The starting design was an 84-residue minibinder set against uracil-DNA glycosylase from Anaerolineaceae, an enzyme that removes uracil from DNA. All structures and binding effects described here were computed, not measured in a laboratory.

Target: MLIAEAMPENEAEYFYSSQDSLYVLNTISAFQQAGSPVHSIAEITNLGVYLTVAVKEPRPGVSMPRELIEKHVPALEAEIAQFPNLKVILLMGDVAIKALNLIARRRTGKACIPAGSTYKMRDQEFFFEGIRVFPSYLQTGKNFLIEKAKQRMVADDLQRAFDWVKQGKQ

Starting design: NALKKLLKRATPEQRKVLEKIDKEFYEKLMEAKDDKEFQRVVREEVRKGRKELKEAGFKMDSKNYPLLVQLFTEIIAEAAEAKQ

This is the structural model for those sequences.
Amino acid sequence: MLIAEAMPENEAEYFYSSQDSLYVLNTISAFQQAGSPVHSIAEITNLGVYLTVAVKEPRPGVSMPRELIEKHVPALEAEIAQFPNLKVILLMGDVAIKALNLIARRRTGKACIPAGSTYKMRDQEFFFEGIRVFPSYLQTGKNFLIEKAKQRMVADDLQRAFDWVKQGKQ
Amino acid sequence: NALKKLLKRATPEQRKVLEKIDKEFYEKLMEAKDDKEFQRVVREEVRKGRKELKEAGFKMDSKNYPLLVQLFTEIIAEAAEAKQ
Repeated sequence: MLIAEAMPENEAEYFYSSQDSLYVLNTISAFQQAGSPVHSIAEITNLGVYLTVAVKEPRPGVSMPRELIEKHVPALEAEIAQFPNLKVILLMGDVAIKALNLIARRRTGKACIPAGSTYKMRDQEFFFEGIRVFPSYLQTGKNFLIEKAKQRMVADDLQRAFDWVKQGKQ
Repeated sequence: NALKKLLKRATPEQRKVLEKIDKEFYEKLMEAKDDKEFQRVVREEVRKGRKELKEAGFKMDSKNYPLLVQLFTEIIAEAAEAKQ
């Protein structure tokens, strides 16, 4: 499961509603850079990857209010709960990290991703109820295609996620 | 919402299965006595629902898959809210 930040301003640009939105093209590019030769969201789906967002409505502005993240936690929790064989969750940016931590605190009393810099933490092993968790960076933003270091880090995180799933086979 | 979108695309056999899922899944969640039983029902009913839809010719393509996940999400979240 790959969890981005929020719905696009135009619903037609969502992962499953477009062939060429920034949501689609940036995600395909990130998978390709990670060594997955996908060319569509359909091919990503065929890999067994479910794409979603933590906040089920567009961002209201530059910052994401905590109460807006909390409002959408029940829906995100329900999305996770229906995948009993889920092996990996990728958290694409701070909003997704905060959302999963809210779920983890409610269930266990503790966050699964500690406070701190994603840059410093991304190489550590984190788990949510036995599911491997990879904190990473947002790929759905306007500037992702020009942020080459961020593209490389997202690709590295995706590649490690793919390797984790392969190690769990057979 | 997700149910309406799925029914517009469904065959008559798939429609029967979707309507059965929408009713029976919610009812079983409402019968769950605690969170452990609730989560067990989620796991079992999702597996059963996916199997029955596949047997009815439902395709897990890029249009149907997210709508089915959304349907299950709406049922689970609605039941969880109602039990508060």

The binder's third and fourth helices lay against the target helix running through A75, A78, A81 and Q82. Binder V42 met target A81 and binder I76 met target A78, while binder V46, V69, F72 and T73 gathered around target Q82. Nearby, binder S62, Y65 and P66 covered a patch formed by target Y16, A42, T45 and Y50. Each mutant was made from the working design, the best so far, and compared with it.

## Mutant 1: Y65->L + T73->L + A77->I

In binder helix 4, Y65 rested against target T45 and Y50, and A77 grazed target P74 and A78. Binder T73 touched target A75, A78 and E79 and hydrogen-bonded to target Q82. The mutant was predicted to underperform the working design by a wide margin and had no reliable pose. Leucine cannot replace threonine's side-chain hydrogen bond, a possible cost, though no swap was isolated.

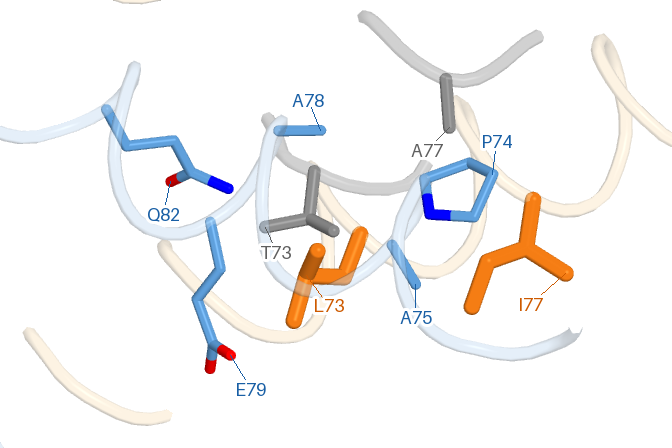
T73->L and A77->I near target P74, A75, A78, E79 and Q82, with old side chains gray, new ones orange and target residues blue. The close-ups each come from a single predicted structure, whose polar contacts are dashed; the text follows the consensus of the predictions, so the two can differ.

## Mutant 2: V42->E + F72->L + A77->V

Binder V42, in helix 3, met target A81, binder F72 lay against target Q82, and binder A77 brushed target P74 and A78. In the model, these swaps left the binder far worse at binding, with its placement uncertain. A charge facing alanine's methyl group may have been unfavorable, as may the loss of the aromatic ring.

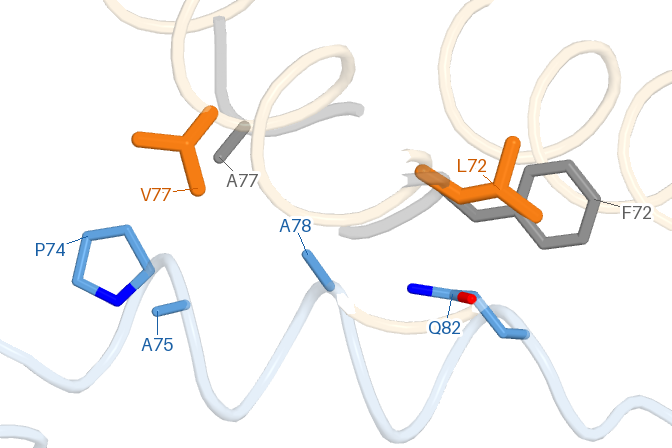
A77->V and F72->L near target P74, A75, A78 and Q82.

## Mutant 3: Y65->H

Binder Y65 had leaned on target T45 and Y50. The binder bearing histidine was expected to stick about as well as the working design, which was retained. H65 touched target F83 instead, and binder S62 picked up target T45, while the contacts of binder R43 with target P84 and binder V69 with target Q82 lapsed. A smaller ring seemed tolerable, with gains offsetting losses.

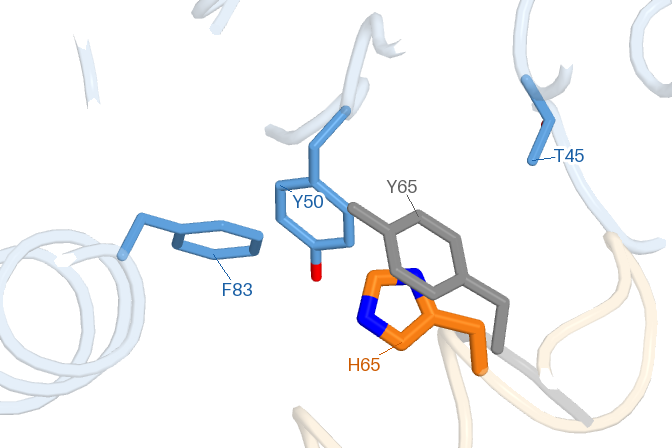
Y65->H with target T45, Y50 and F83.

## Mutant 4: S62->T + P66->Y + F72->E

Binder loop residue S62 touched target A42, while in helix 4, P66 met target Y16 and F72 met target Q82. The predicted outcome was a large loss of affinity, and no dependable pose emerged. Tyrosine needs much more room than proline, and glutamate puts charge in place of a nonpolar ring, so either might have contributed.

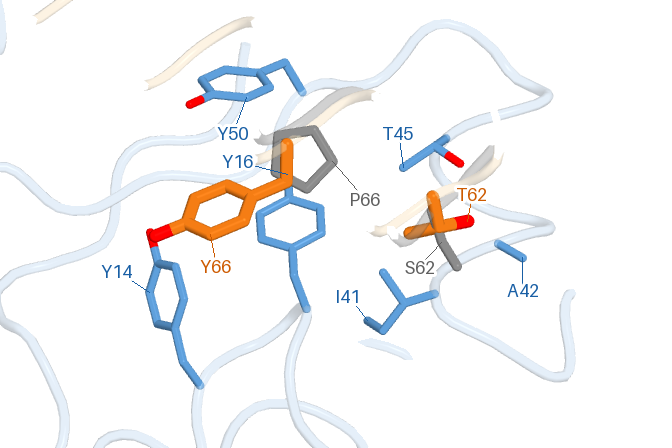
P66->Y and S62->T near target Y16, A42, T45 and Y50.

## Mutant 5: V46->D + Y65->M + F72->T

Binder V46 and F72 flanked target Q82, and binder Y65 covered target T45 and Y50. Benchmarked against the working design, the mutant ranked far lower for predicted binding and could not be placed with confidence. Stripping nonpolar cover from around target Q82 was a plausible cause, although the swaps could not be separated.

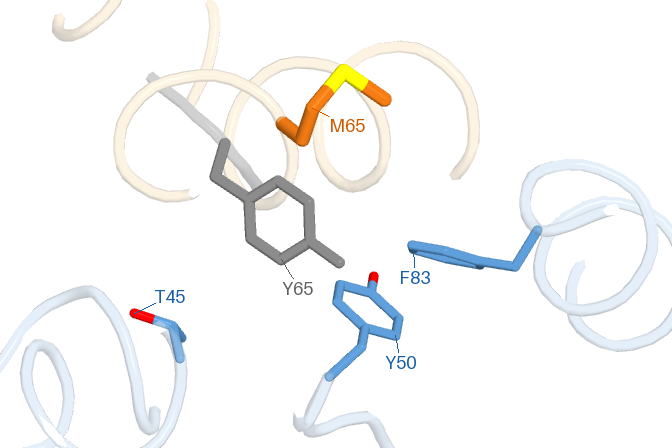
Y65->M near target T45, Y50 and F83.

## Mutant 6: V69->S

Binder V69, in helix 4, nestled against target Y50, Q82 and F83 and made a backbone hydrogen bond to that glutamine. The mutant was assessed as likely to bind far less well than the working design. Its pose was unresolved. Serine retains the backbone atoms, so the loss probably reflected valine's nonpolar bulk, which suited the two aromatic rings.

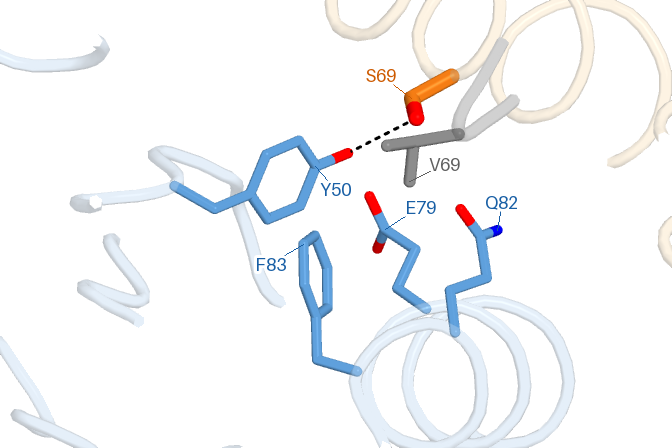
V69->S among target Y50, E79, Q82 and F83.

## Mutant 7: R50->K + S62->L + A77->K

Binder R50, in helix 3, skimmed target Q82 and F83. Binder S62 sat against target A42, and binder A77 just reached target P74 and A78. The swaps appeared to leave modelled binding much weaker, without a trustworthy pose. Leucine may have crowded the loop, or lysine at 77 may have suited its nonpolar neighbors poorly.

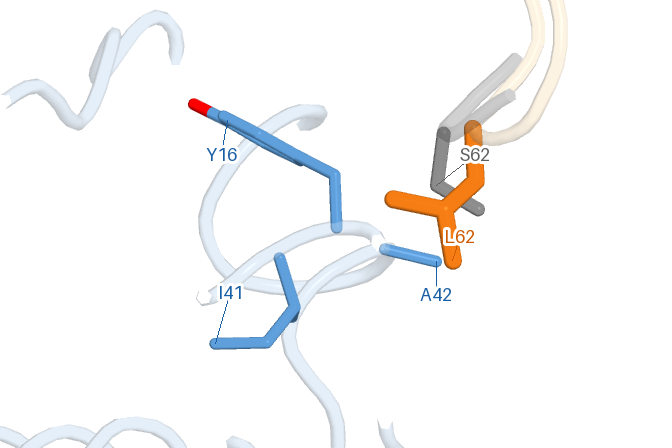
S62->L near target Y16, I41 and A42.

## Mutant 8: Q39->R + F72->W + I76->N

Binder Q39, in helix 3, lightly touched target A81 and R107, while binder F72 met target Q82 and binder I76 covered target A78. This binder was predicted to stick far worse than the working design and found no convincing placement. Repulsion from target R107, tryptophan's bulk and a polar amide facing alanine were all possible reasons.

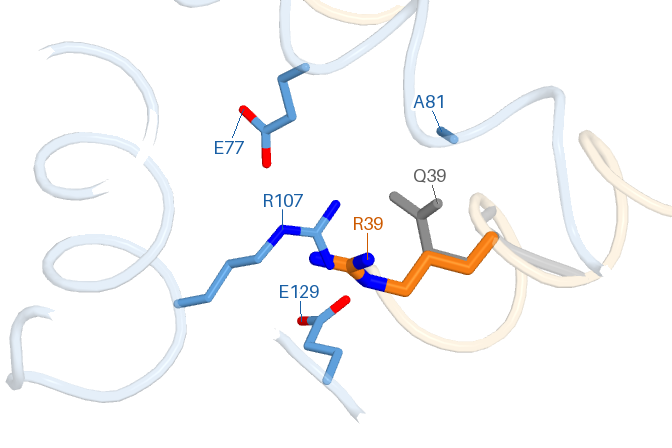
Q39->R, with the mutant laid onto the earlier pose, near target E77, A81, R107 and E129.

## Mutant 9: T73->S

Binder T73 contacted target A75, A78 and E79 and hydrogen-bonded to target Q82. The prediction was a loss of affinity. Serine kept the hydrogen bond and target A78 but let go of target A75 and E79, and binder I76 came against target Q82 as binder V69 eased away. Threonine's methyl group apparently supplied packing that the hydroxyl alone could not.

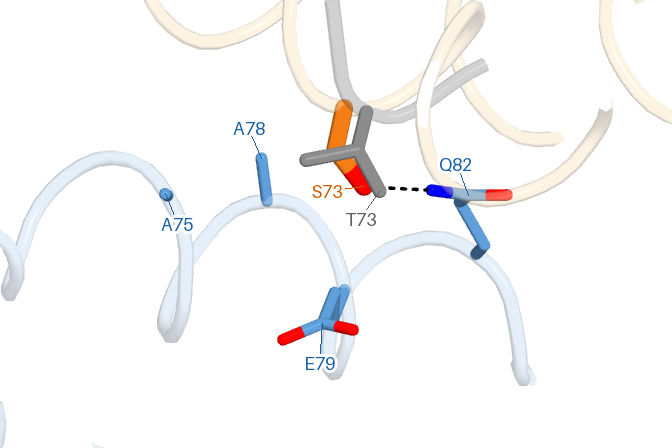
T73->S with target A75, A78, E79 and Q82.

## Mutant 10: V46->I

Binder V46, in helix 3, rested against target Q82. Set beside the working design, the mutant ranked far lower for computed binding. Isoleucine still touched target Q82, but binder Y65 lost target Y50. The extra carbon may have disturbed a tight fit, though the contacts hardly explained so large a drop.

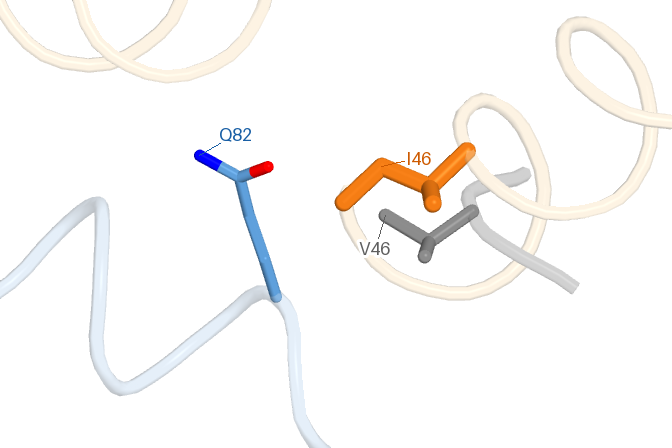
V46->I beside target Q82.

## Mutant 11: D35->V + K63->L + A77->I

Binder D35 in helix 3 and K63 in helix 4 had no lasting target contact, and binder A77 only brushed target P74 and A78. The mutant was predicted to outperform the working design, and all three swaps were carried forward.

I77 settled against target P74 and A75, L63 grazed target Y16, and V35 stayed clear. Binder V69 loosened from target Q82 and F83, as did binder T73 from target E79. Added nonpolar contact may have helped, but I77 could not be credited alone, and it had also been present in mutant 1.

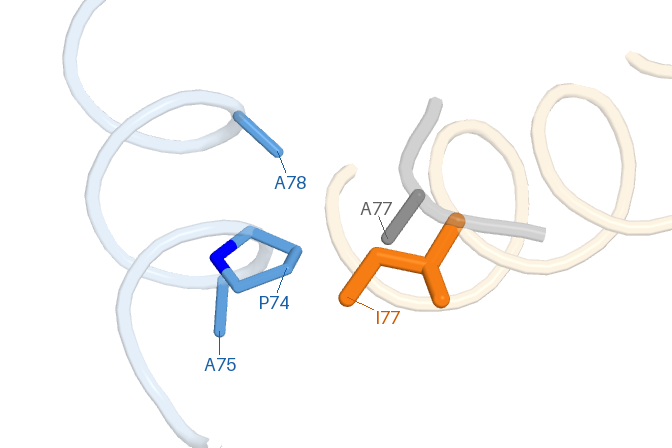
A77->I with target P74, A75 and A78.

## Mutant 12: A80->L

Binder A80, near the end of helix 4, made no consistent contact with the target. In the model, leucine improved binding, and this mutant became the working design.

L80 reached target P74 and A75, and the pose shifted. Binder F38 and V42 gained target A78 and binder Q39 gained target E77, while binder R43 left target P84 and binder Y65 left target T45 and Y50. Leucine probably bridged a gap to a nonpolar patch beyond alanine's reach.

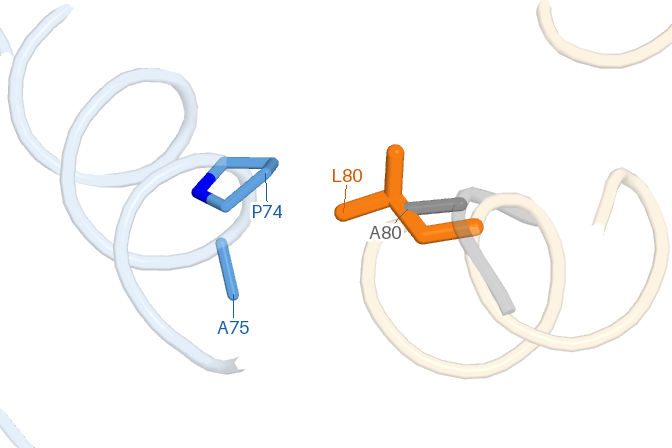
A80->L with target P74 and A75, the old binder laid onto the new pose.

## Mutant 13: Q39->S + Y65->S + P66->L

Binder Q39 now lay against target E77, binder Y65 against target F83, and binder P66 against target Y16 and T45. The resulting binder was expected to stick far worse than the working design.

S39 hydrogen-bonded to target E77 and R106, and L66 touched target Y16 and Y50, but S65 had no stable partner. Binder F38 lost target A78, and binder S62 lost target A42 and T45. The new hydrogen bonds seemingly could not repay the lost packing.

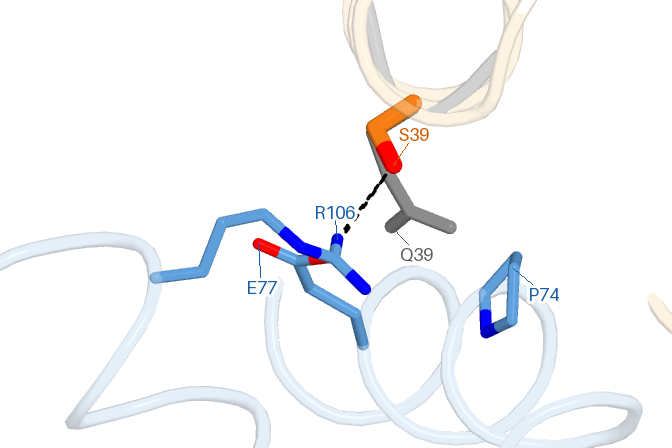
Q39->S with target P74, E77 and R106, the old binder laid onto the new pose.

## Mutant 14: F38->L + Q39->N + N64->G

In binder helix 3, F38 touched target A78 and Q39 touched target E77. Binder N64, in helix 4, had no regular target partner. The predicted outcome was a gain of affinity, and these swaps joined the working design.

N39 both contacted and hydrogen-bonded to target E77, L38 merely grazed target A78, and G64 remained free. Binder V42 gained target Q82 as binder F72 lost it. The shorter amide may have been better placed for the carboxylate, though its share of the gain was not isolated.

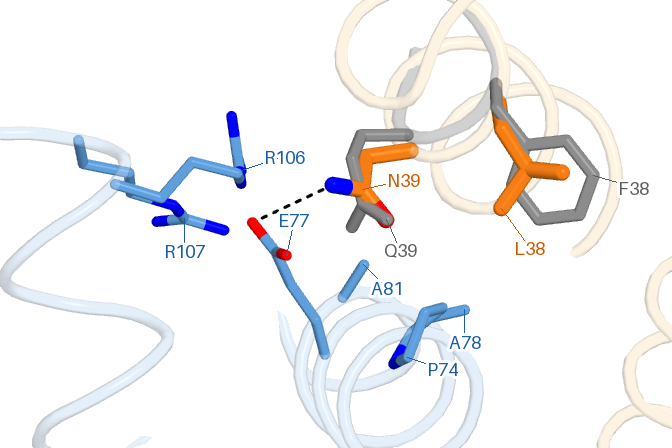
Q39->N and F38->L near target E77, A78, A81, R106 and R107.

## Mutant 15: V42->P + Q70->I + I77->Y

Binder V42 contacted target A78, A81 and Q82, binder Q70 met target Y16, and binder I77 by now touched target K56. Compared with the working design, the mutant ranked far lower for predicted binding.

P42 and I70 kept those partners, and Y77 retained target K56 while adding hydrogen bonds to target T52 and E79. Binder R43 lost target A81, and binder S62 traded target A42 and T45 for a backbone hydrogen bond to target N46. The contacts gave no clear explanation, but proline may have strained helix 3.

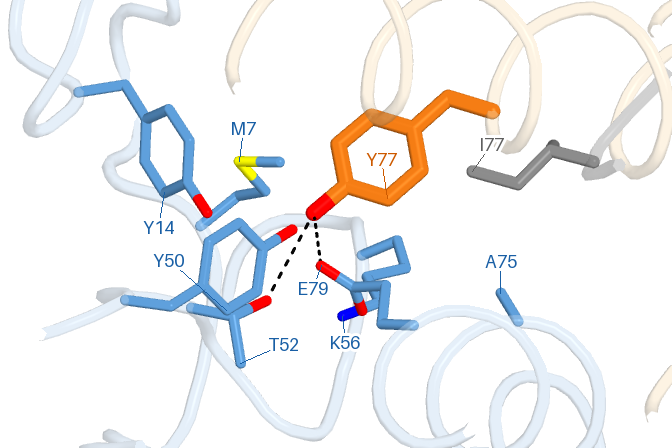
I77->Y near target Y50, T52, K56 and E79.

## Mutant 16: L80->Y

Binder L80 covered target P74 and A75. The mutant was predicted to fall far short of the working design. Tyrosine held no contact, and the pose moved. Despite gains elsewhere, including binder F72 against target Q82, binder N39 lost its hydrogen bond to target E77 and binder V35 lost a contact it had acquired with target R106. With leucine also preferred over alanine, the patch seemed to suit a medium-sized aliphatic group.

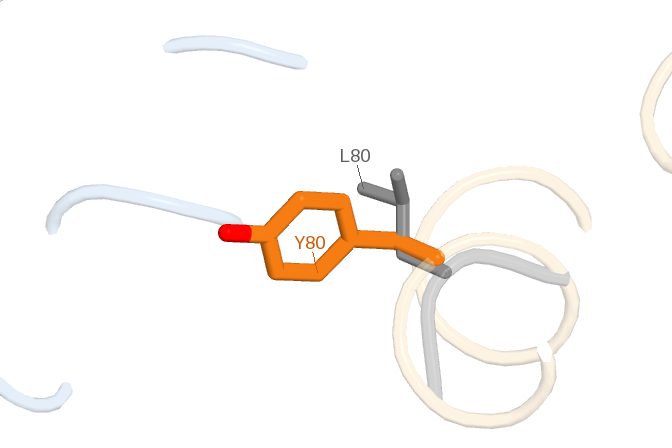
L80->Y, with the old binder laid onto the new pose and no target residue close enough to be drawn.

## Mutant 17: V42->Y

Binder V42 fitted against target A78, A81 and Q82. In the model, tyrosine left the binder far worse at binding. It kept these neighbors and hydrogen-bonded to target Q82 and the backbone of target A78. However, the pose shifted, again parting binder N39 from target E77 and binder V35 from target R106. The ring probably pushed helix 3 out of position.

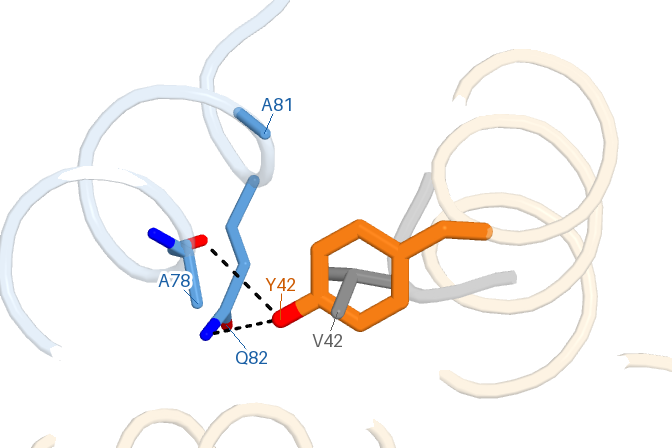
V42->Y with target A78, A81 and Q82.

## Mutant 18: R43->I

Binder R43, in helix 3, touched target A81 and lay close to the like charge of target R107. The binder bearing isoleucine was predicted to stick less well than the working design. I43 kept target A81 and removed the apparent repulsion, so the contacts did not account for the loss.

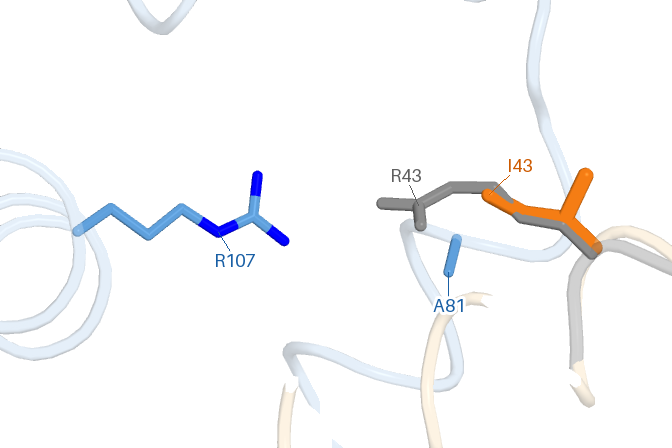
R43->I with target A81 and R107.

## What the target favors

The best design overall was mutant 14, carrying D35->V + F38->L + Q39->N + K63->L + N64->G + A77->I + A80->L. It was predicted to bind far better than the start, with a confidently modelled interface.

Final design: NALKKLLKRATPEQRKVLEKIDKEFYEKLMEAKDVKELNRVVREEVRKGRKELKEAGFKMDSLGYPLLVQLFTEIIIEALEAKQ

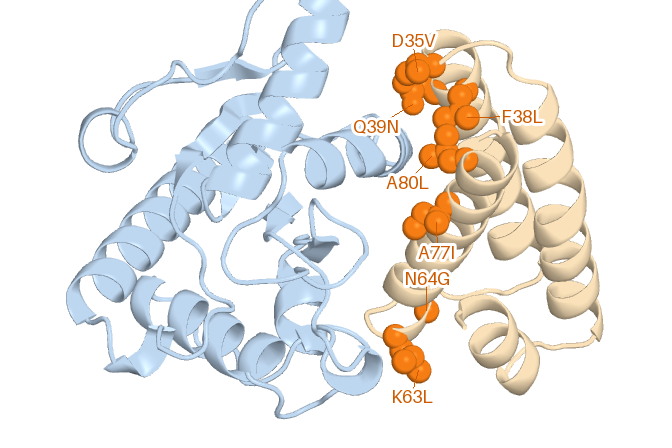
The whole final complex, with the target pale blue, the binder pale orange and side chains that differ from the start as orange spheres.

The predictions favored compact nonpolar side chains at the center: binder V42 against target A78, A81 and Q82, binder V46 against target Q82, and binder V69 against target Y50 and F83. Binder T73 offered both packing and a hydrogen bond to target Q82, while binder L80 extended the interface over target P74 and A75. On less direct evidence, the predictions also favored asparagine at binder 39 facing target E77 and isoleucine at binder 76 and 77. Binder 65 accepted either tyrosine or histidine in the starting design.

The changes to avoid, by these predictions, were added bulk at binder 42 or 46, serine at 69 or 73, tyrosine at 80 and isoleucine in place of R43. Extra hydrogen bonds brought no net predicted benefit when the surrounding fit was disturbed.